# Shaping a minibinder for a CdiI immunity protein

A single tryptophan sits on a strand of this binding site, in a neighborhood rich in glutamate and aspartate. It belongs to the target, a CdiI immunity protein domain-containing protein from Pseudomonadota, and facing it is an 81-residue minibinder. All structures and binding effects here are computed predictions, and none is an experimental result.

Target sequence: MRKYGIPNSISEYISEHEFWETSIGDAEITIEGIEYNGKDKISFQVSISNEQNGLKLETQLLEYADKQNPELSSHLLSDSESSACVLWTDDQVVFEKFLDLALAYLEKN

Starting binder: GTYLELVITEERDERGEEVVVVHIYRVDENGKRKIVWLSRLRDVEEEVLAELRRVARSGESRAMKQLLLELREKYGVYRRR

Modelled complex:
């Protein structure tokens, strides 16, 4: 088990359990795995909501992540809007690096 | 158990143009909802809107996720700025 209760392998967990969720402070976090039809491939998605506008939260999270791991945000795609920050990627390594950084940021802030 | 819920709202933006707002929530056993996905779709074809309504009525989580992938392909993905 990694920091903040993250499963050691999020892809293995999502394959068996469909989703993972947690809370840090007032932030609600949900991670979904979305299987591509007819392929052995998963899109990894995190949605985060709190009292902030989701686009502002996205900016804060991506800025923090890039400071710790330059160019990380260039590998993430966004569907964020006012209600929530929604980020996704097909790259498991990118996703897990971002998840660790995002939860660390949310714990402090 | 938990399940996914797809909710469709039709709104107008600040320019008066129609926007279809789609929310997908994960709902726990107590009815608490967490946002999984949201999007504001423009110029939505009637066939797509009908499919959104059909999937919402179905209550099937897999169908909602597959529809999400189709919407990303058809209406694009917002890039990080």
């Amino acid at each position: 088990m990694r920091k903040y209760g993250i499963p050691n392998s999020i892809s293995e967990y999502i394959s068996e359990h469909e989703f993972w969720e947690t809370s840090i402070g007032d932030a609600e976090i949900t991670i979904e795995g979305i299987e591509y039809n007819g392929k052995d491939k998963i899109s990894f998605q995190v949605s985060i909501s709190n009292e902030q506008n989701g686009l502002k939260l996205e900016t804060q999270l991506l800025e923090y992540a890039d400071k710790q791991n330059p160019e990380l945000s260039s590998h993430l795609l966004s569907d964020s809007e006012s209600s929530a920050c929604v980020l996704w990627t097909d790259d498991q390594v990118v996703f897990e690096k971002f998840l660790d950084l995002a939860l660390a940021y949310l714990e402090k802030n | 158990g938990t399940y996914l819920e797809l909710v469709i709202t039709e709104e107008r933006d600040e320019r008066g143009e129609e926007v279809v707002v789609v929310h997908i929530y994960r709902v726990d056993e107590n009815g608490k909802r967490k946002i999984v996905w949201l999007s504001r779709l423009r110029d939505v074809e009637e066939e797509v809107l009908a499919e959104l309504r059909r999937v919402a009525r179905s209550g099937e989580s897999r169908a909602m996720k597959q529809l999400l992938l189709e919407l990303r392909e058809k209406y694009g993905v917002y890039r990080r700025r």

At the start, the binder's third strand makes backbone hydrogen bonds to the target's Gln45 and Ser47. Its second helix covers target Ile34 and Tyr36 and extends Arg72 to that tryptophan, Trp88. Each design is made from, and compared with, the best so far, called the reference. Every change is in the binder.

## I35Y

What happens when a tyrosine replaces Ile35 on the third strand? I35Y is predicted to impair binding severely. The backbone hydrogen bond to target Ser47 survives, but the side chain trades contact with Ala84 for Glu81 and Val86. A compact, branched residue may fit here better than a long ring, though the contacts alone do not explain so large a loss.

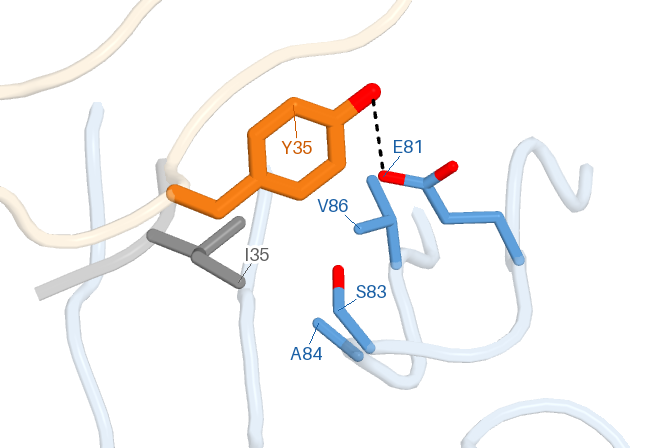
I35Y near target Glu81, Ala84 and Val86, with the old side chain gray, the new one orange and target residues blue. The close-ups each come from a single predicted structure, whose polar contacts are dashed; the text goes by what most predictions agree on, which may be fewer bonds.

## R26E/V36L/L69I/R79Q

How does the binder take R26E/V36L/L69I/R79Q? It is predicted to bind far worse, and cannot be placed reliably on the target. In the reference, Arg26 on the second strand forms salt bridges with target Glu18 and Glu32, so a glutamate there probably meets repulsion. Yet Val36, against target Thr30 and Glu32, and Leu69, against Tyr36, also change shape, and no single change can be blamed.

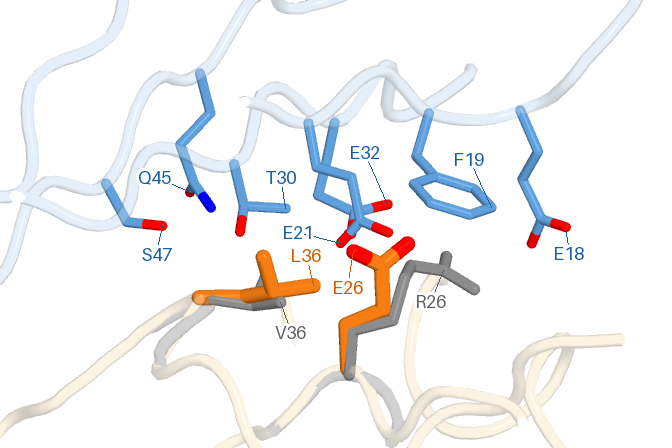
V36L and R26E overlaid on the reference pose, near target Glu18, Phe19, Thr30 and Glu32.

## L38F/K65R/R72V/R80N

What about L38F/K65R/R72V/R80N, spanning strand, helix and tail? These changes are expected to reduce affinity sharply, and the binding mode becomes uncertain. K65R keeps the charge facing target Glu32, whereas valine cannot reproduce Arg72's hydrogen bond to Gln45 or salt bridge to Asp79. L38F also puts a ring where leucine met target Glu81. Any of these could contribute.

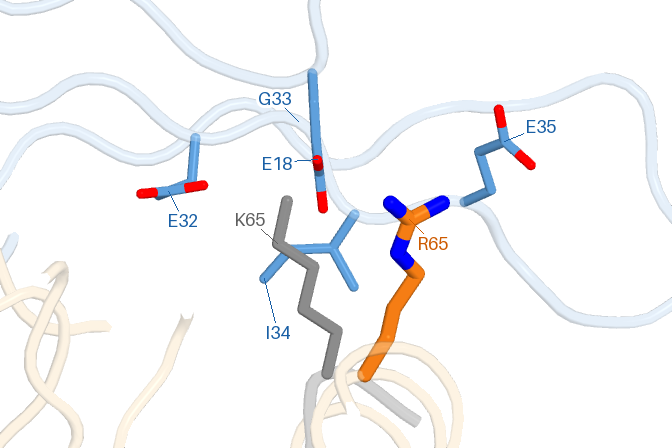
K65R overlaid on the reference pose, near target Glu32, Gly33 and Ile34.

## H23T/L69D/V77Y/R80Q

Where does H23T/L69D/V77Y/R80Q lead? The design is predicted to bind much worse, with no dependable pose. His23, Val77 and Arg80 have little or no steady contact with the target, but helical Leu69 rests against its Tyr36. Aspartate there replaces a hydrophobic contact with a negative charge facing an acidic surface, making L69D a plausible, unproven cause.

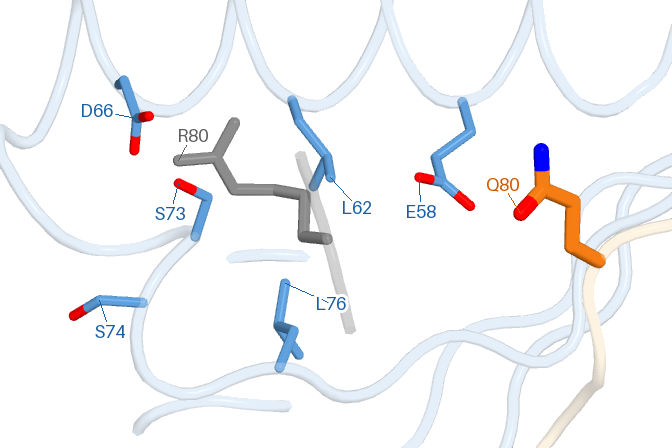
R80Q overlaid on the reference pose, near target Ser74 and Leu76.

## L38F

What does L38F do by itself? It is predicted to impair binding greatly, leaving the complex without a settled arrangement. Leu38 lies on the third strand against target Glu81, where a broad, rigid ring may not fit. This change alone could account for the earlier loss with L38F/K65R/R72V/R80N, although that does not clear the other three.

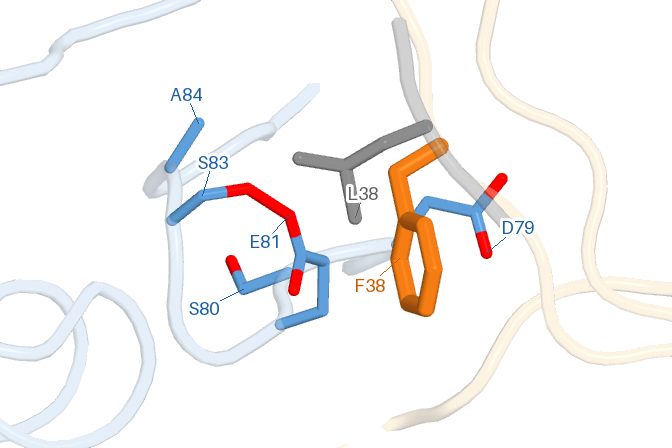
L38F near target Asp79, Glu81 and Ala84.

## W37T

Next door, what comes of exchanging Trp37 for threonine? W37T is predicted to improve binding, and becomes the reference. The tryptophan only grazes target Gln45, while threonine sits against it and hydrogen bonds to it. Binder Arg40 gains contact with target Asp79, including a backbone hydrogen bond, though Ile35 leaves target Ala84 and Val36 loses its backbone bond to Gln45. A small, polar residue that favors strands seems to suit this spot.

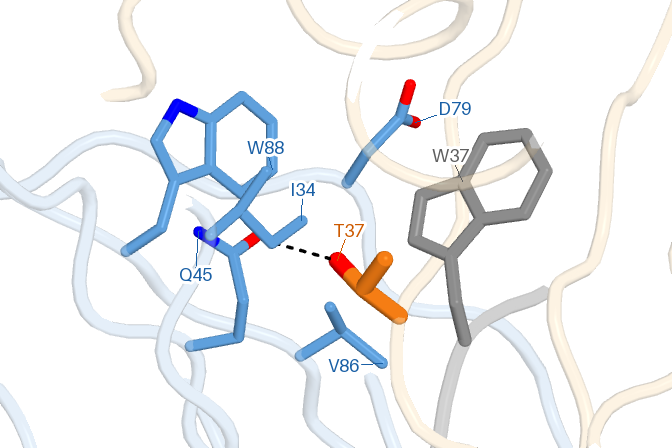
W37T near target Gln45, Val86 and Trp88.

## Q66R

How does arginine fare in place of Gln66 on the second helix? Q66R is expected to reduce affinity substantially, and no trustworthy pose emerges. In the reference, the glutamine only brushes target Ile34, Glu35 and Asn37, so its contacts do not explain the loss. A nearby acid evidently does not guarantee that a positive charge will help.

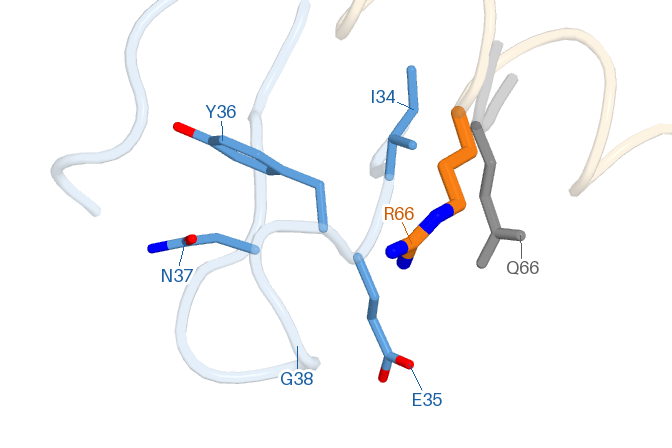
Q66R near target Ile34, Glu35 and Asn37.

## R26E/S39A/R79E/R80Q

What is the effect of R26E/S39A/R79E/R80Q? Binding is predicted to be far worse, and the binder's placement is unresolved. Ser39, Arg79 and Arg80 contribute little direct contact, but Arg26 again gives up its salt bridges to target Glu18 and Glu32. Removing three arginines and adding two glutamates probably weakens attraction to this acidic site, though R26E is never tested alone.

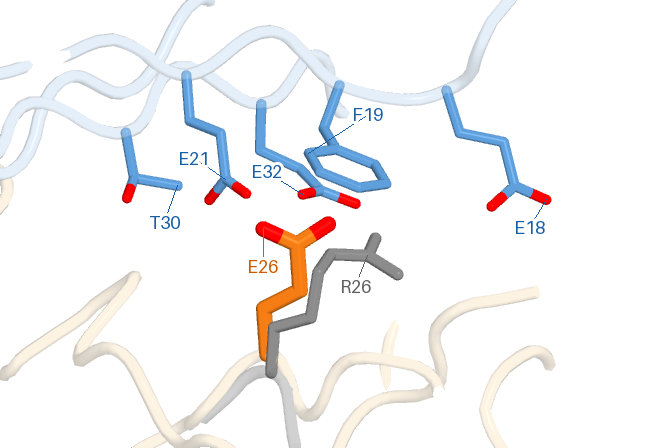
R26E overlaid on the reference pose, near target Glu18, Phe19 and Glu32.

## R26M/K34E/R40Y/R81Y

And if four basic residues change together, in R26M/K34E/R40Y/R81Y? This set is predicted to impair binding heavily, with no clear docking position. In the reference, Arg26 pairs with target Glu18 and Glu32, Lys34 with Glu21, Arg40 lies against Asp79, and Arg81 hydrogen bonds to Ser73. Lost charge complementarity is a reasonable reading, but the individual costs cannot be separated.

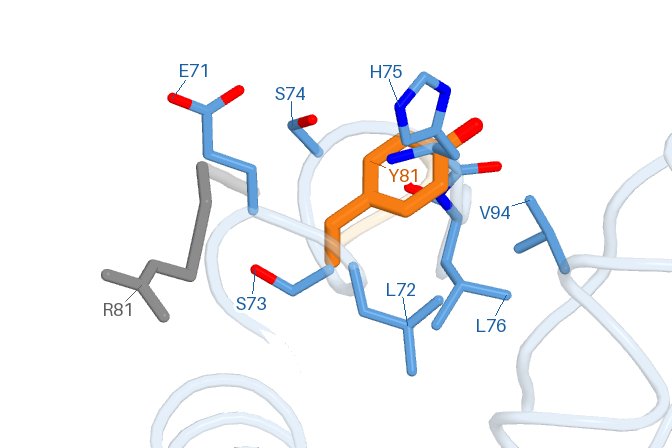
R81Y overlaid on the reference pose, near target Ser73, Ser74 and Leu76.

## S61R

What does an arginine do at position 61 of the second helix? S61R is predicted to bind far worse. Ser61 has no steady target contact, and the arginine forms a salt bridge with target Glu18, while binder Thr37 loses its close fit against Gln45. The contacts hardly explain a drop this large. One possibility is competition with binder Arg26, which already uses Glu18 in this pose.

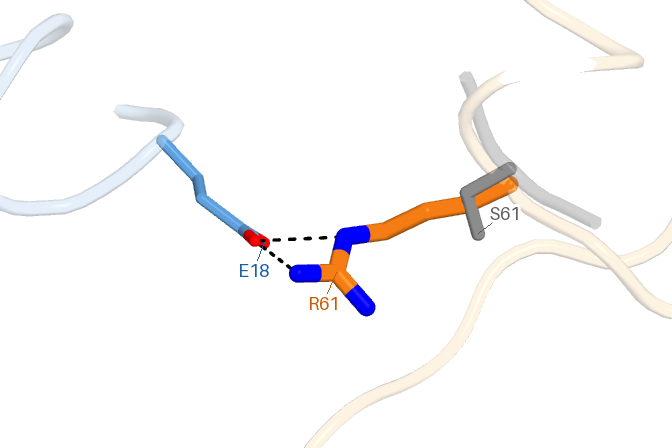
S61R beside target Glu18.

## I35P/T37R/L38I/L68F

How does the interface respond to I35P/T37R/L38I/L68F? A large reduction in affinity is expected, and the pose cannot be pinned down. Ile35 makes a backbone hydrogen bond to target Ser47, and proline, lacking an amide hydrogen, tends to disrupt strand pairing. T37R also removes the threonine that bonds to target Gln45. These are likely suspects, but the effects of L38I and L68F are hidden among them.

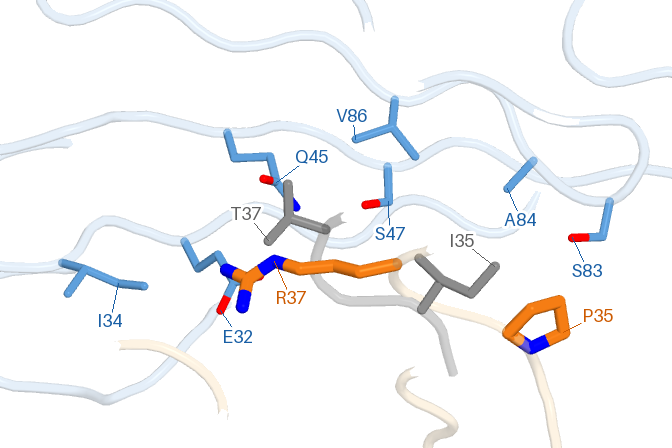
T37R and I35P near target Gln45, Ser47 and Ala84.

## V36I/L38I/L69F/Y78S

What follows from V36I/L38I/L69F/Y78S? The design is predicted to bind about as well as the reference, which stays in place. The pose shifts. Ile36 meets target Phe19 and Thr30, Ile38 lies against Glu81, Ala84 and Val86, and Phe69 adds contact with Ser43. In the tail, binder Ser78 nestles against target Leu77 and Trp88 and hydrogen bonds to Asp79 and Trp88, where tyrosine made only glancing contact.

There are possible offsetting costs: binder His23 loses target Glu81, and binder Glu11 comes close to that same acid. Binder Arg26, meanwhile, switches from target Glu18 to Glu21.

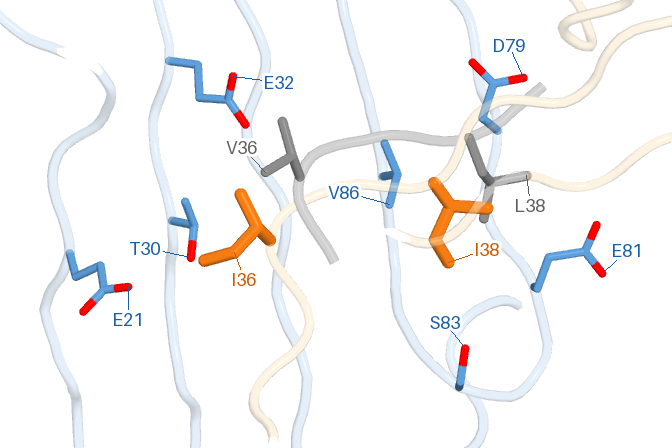
L38I and V36I near target Thr30, Glu32, Glu81 and Val86.

## K34R

Does it matter whether lysine or arginine occupies position 34 on the third strand? K34R is expected to reduce affinity greatly. The arginine keeps the salt bridge to target Glu21, adds one to Glu28 and hydrogen bonds to Thr30. Elsewhere, however, binder Arg40 loses target Asp79, and Lys65 loses its bond to the backbone of Gly33. The local gains may come at the expense of the wider fit.

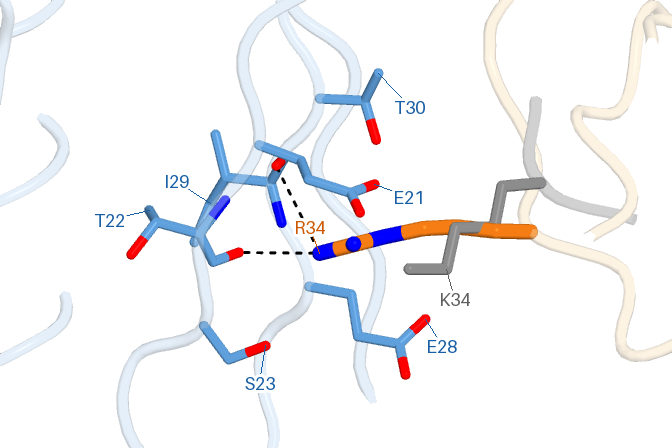
K34R near target Glu21, Glu28 and Thr30.

## L38I/L68V/L69F/E73D

What happens when L38I joins three helix changes, in L38I/L68V/L69F/E73D? The combination is predicted to impair binding markedly. Phe69 reaches target Ser43 and Asp73 pairs with Lys41, but Ile38 keeps only Glu81, losing Asp79 and Val86, and Val68 has no steady contact. Binder Thr37 and Arg40 also loosen their hold on target Gln45 and Asp79. The strand appears less well seated, perhaps because valine and aspartate destabilize the helix beside it.

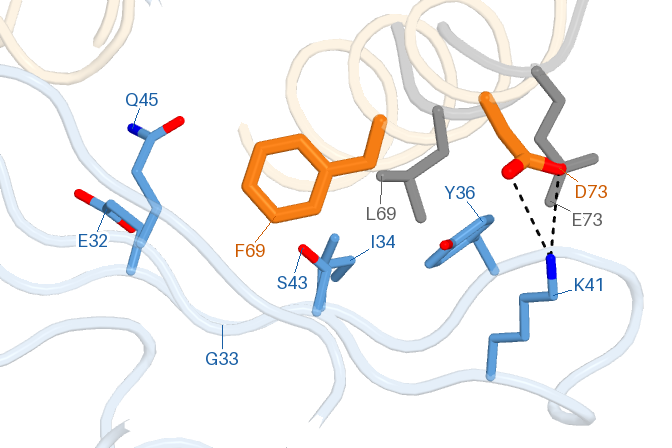
L69F and E73D near target Ile34, Tyr36, Lys41 and Ser43.

## E11K/L38I/S61R/Y78S

How does E11K/L38I/S61R/Y78S compare? It is predicted to bind better, and becomes the reference. The pose shifts, and binder Ser78 again engages target Leu77, Asp79 and Trp88, while Ile38 touches Glu81 and Val86. On the first strand, Lys11 forms a salt bridge with target Glu81, offering attraction where the earlier shifted design brought like charges together.

Arg61 pairs with target Glu18, which binder Arg26 has now left while moving against Glu21. That may be why S61R is accommodated here despite its large predicted cost alone. The credit belongs to the four changes together.

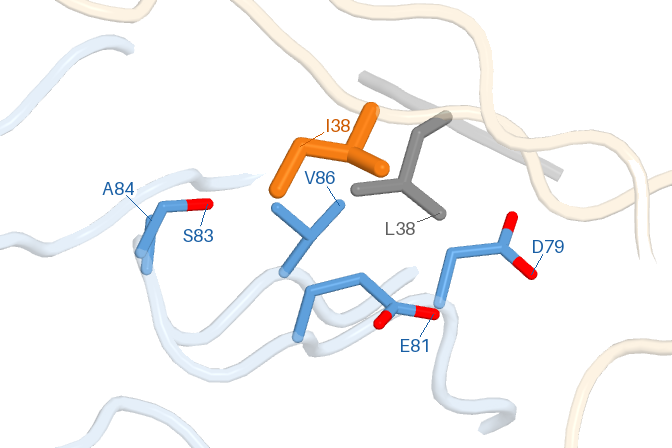
L38I near target Asp79, Glu81 and Val86.

## I38F/L69F/R72A/S78A

What do two phenylalanines and two alanines bring, in I38F/L69F/R72A/S78A? The design is predicted to bind much worse, with no credible pose. Alanine cannot make Arg72's hydrogen bonds to target Ser43 and Gln45, or binder Ser78's to Asp79 and Trp88. Phenylalanine also returns to position 38, where it was costly alone. L69F is harder to judge, having appeared in a design with little net change.

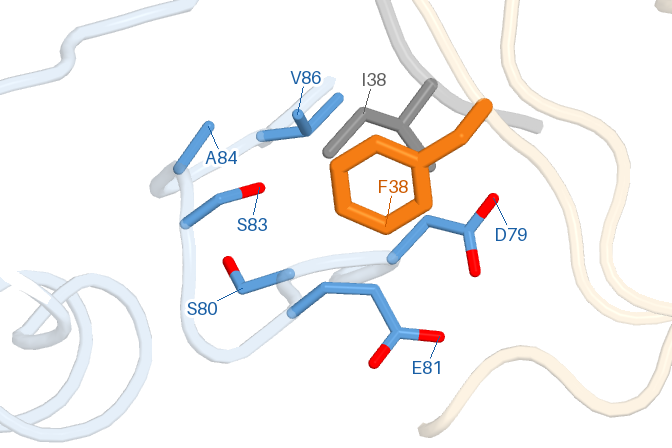
I38F near target Glu81, Ala84 and Val86.

## R79L

What if leucine replaces Arg79 in the binder's tail? R79L is expected to reduce affinity steeply, and the pose is no longer well defined. Arg79 makes a backbone-to-backbone hydrogen bond with target Ser78 and also bonds to the backbone of Ser80. Leucine could keep the main-chain bond in principle, but it has neither side-chain donors nor positive charge, which probably matter beside this acidic loop.

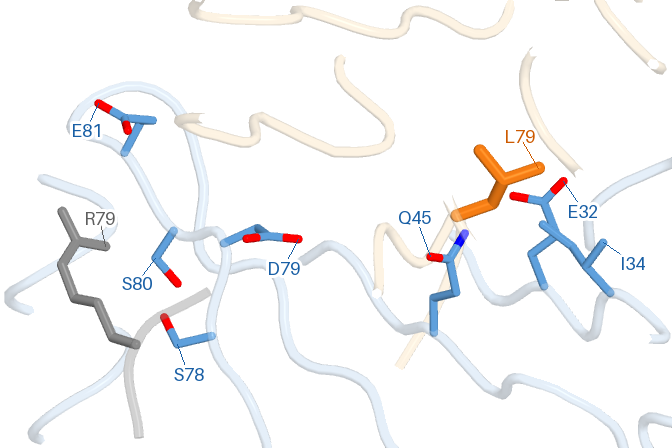
R79L overlaid on the reference pose, near target Ser78, Asp79 and Ser80.

## What this target wants

The best design carries E11K/W37T/L38I/S61R/Y78S. It has a confidently modelled interface and is predicted to bind far better than the starting binder.

Final binder: GTYLELVITEKRDERGEEVVVVHIYRVDENGKRKIVTISRLRDVEEEVLAELRRVARSGERRAMKQLLLELREKYGVSRRR

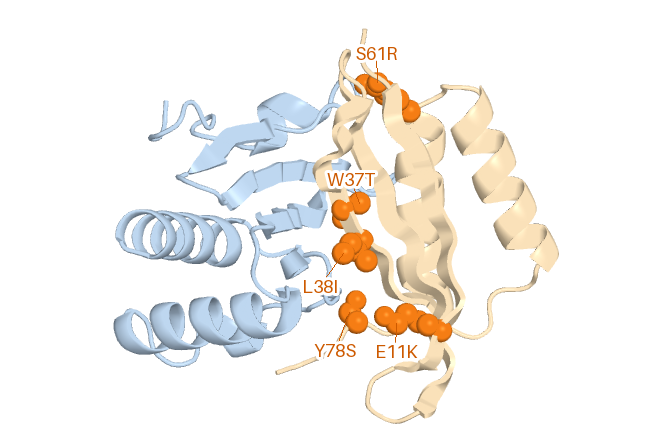
The final complex, with the target pale blue, the binder pale orange and the side chains that differ from the start as orange spheres.

The predictions favor positive charges placed at particular acids. Binder Lys11 and Arg40 pair with target Glu81, Arg26 with Glu21, Arg61 with Glu18, Lys65 with Glu32, and Arg81 with Asp66. Placement matters, since Q66R, K34R and S61R each carry a large predicted cost alone.

Along the binder's third strand, the predictions favor compact side chains: isoleucine at 35, leucine or isoleucine at 38, and Val36, whose backbone bonds to target Ser47. Threonine at 37 is the only gain isolated by a single change, although it is not among the final pose's main contacts.

On the helix, the modelled interface uses hydrophobic Leu69 against target Ile34 and Tyr36, and Arg72 against Ser43, Gln45 and Trp88. In the tail, it uses a small hydrogen-bonding residue, binder Ser78, at target Asp79 and Trp88, followed by Arg79 against the target's loop backbone.

The predictions argue against aromatic rings at binder positions 35 and 38 and leucine at 79. On the weaker evidence of combined changes, they also disfavor proline in the pairing strand, aspartate at 69, and stripping away the basic residues that face the target's acids.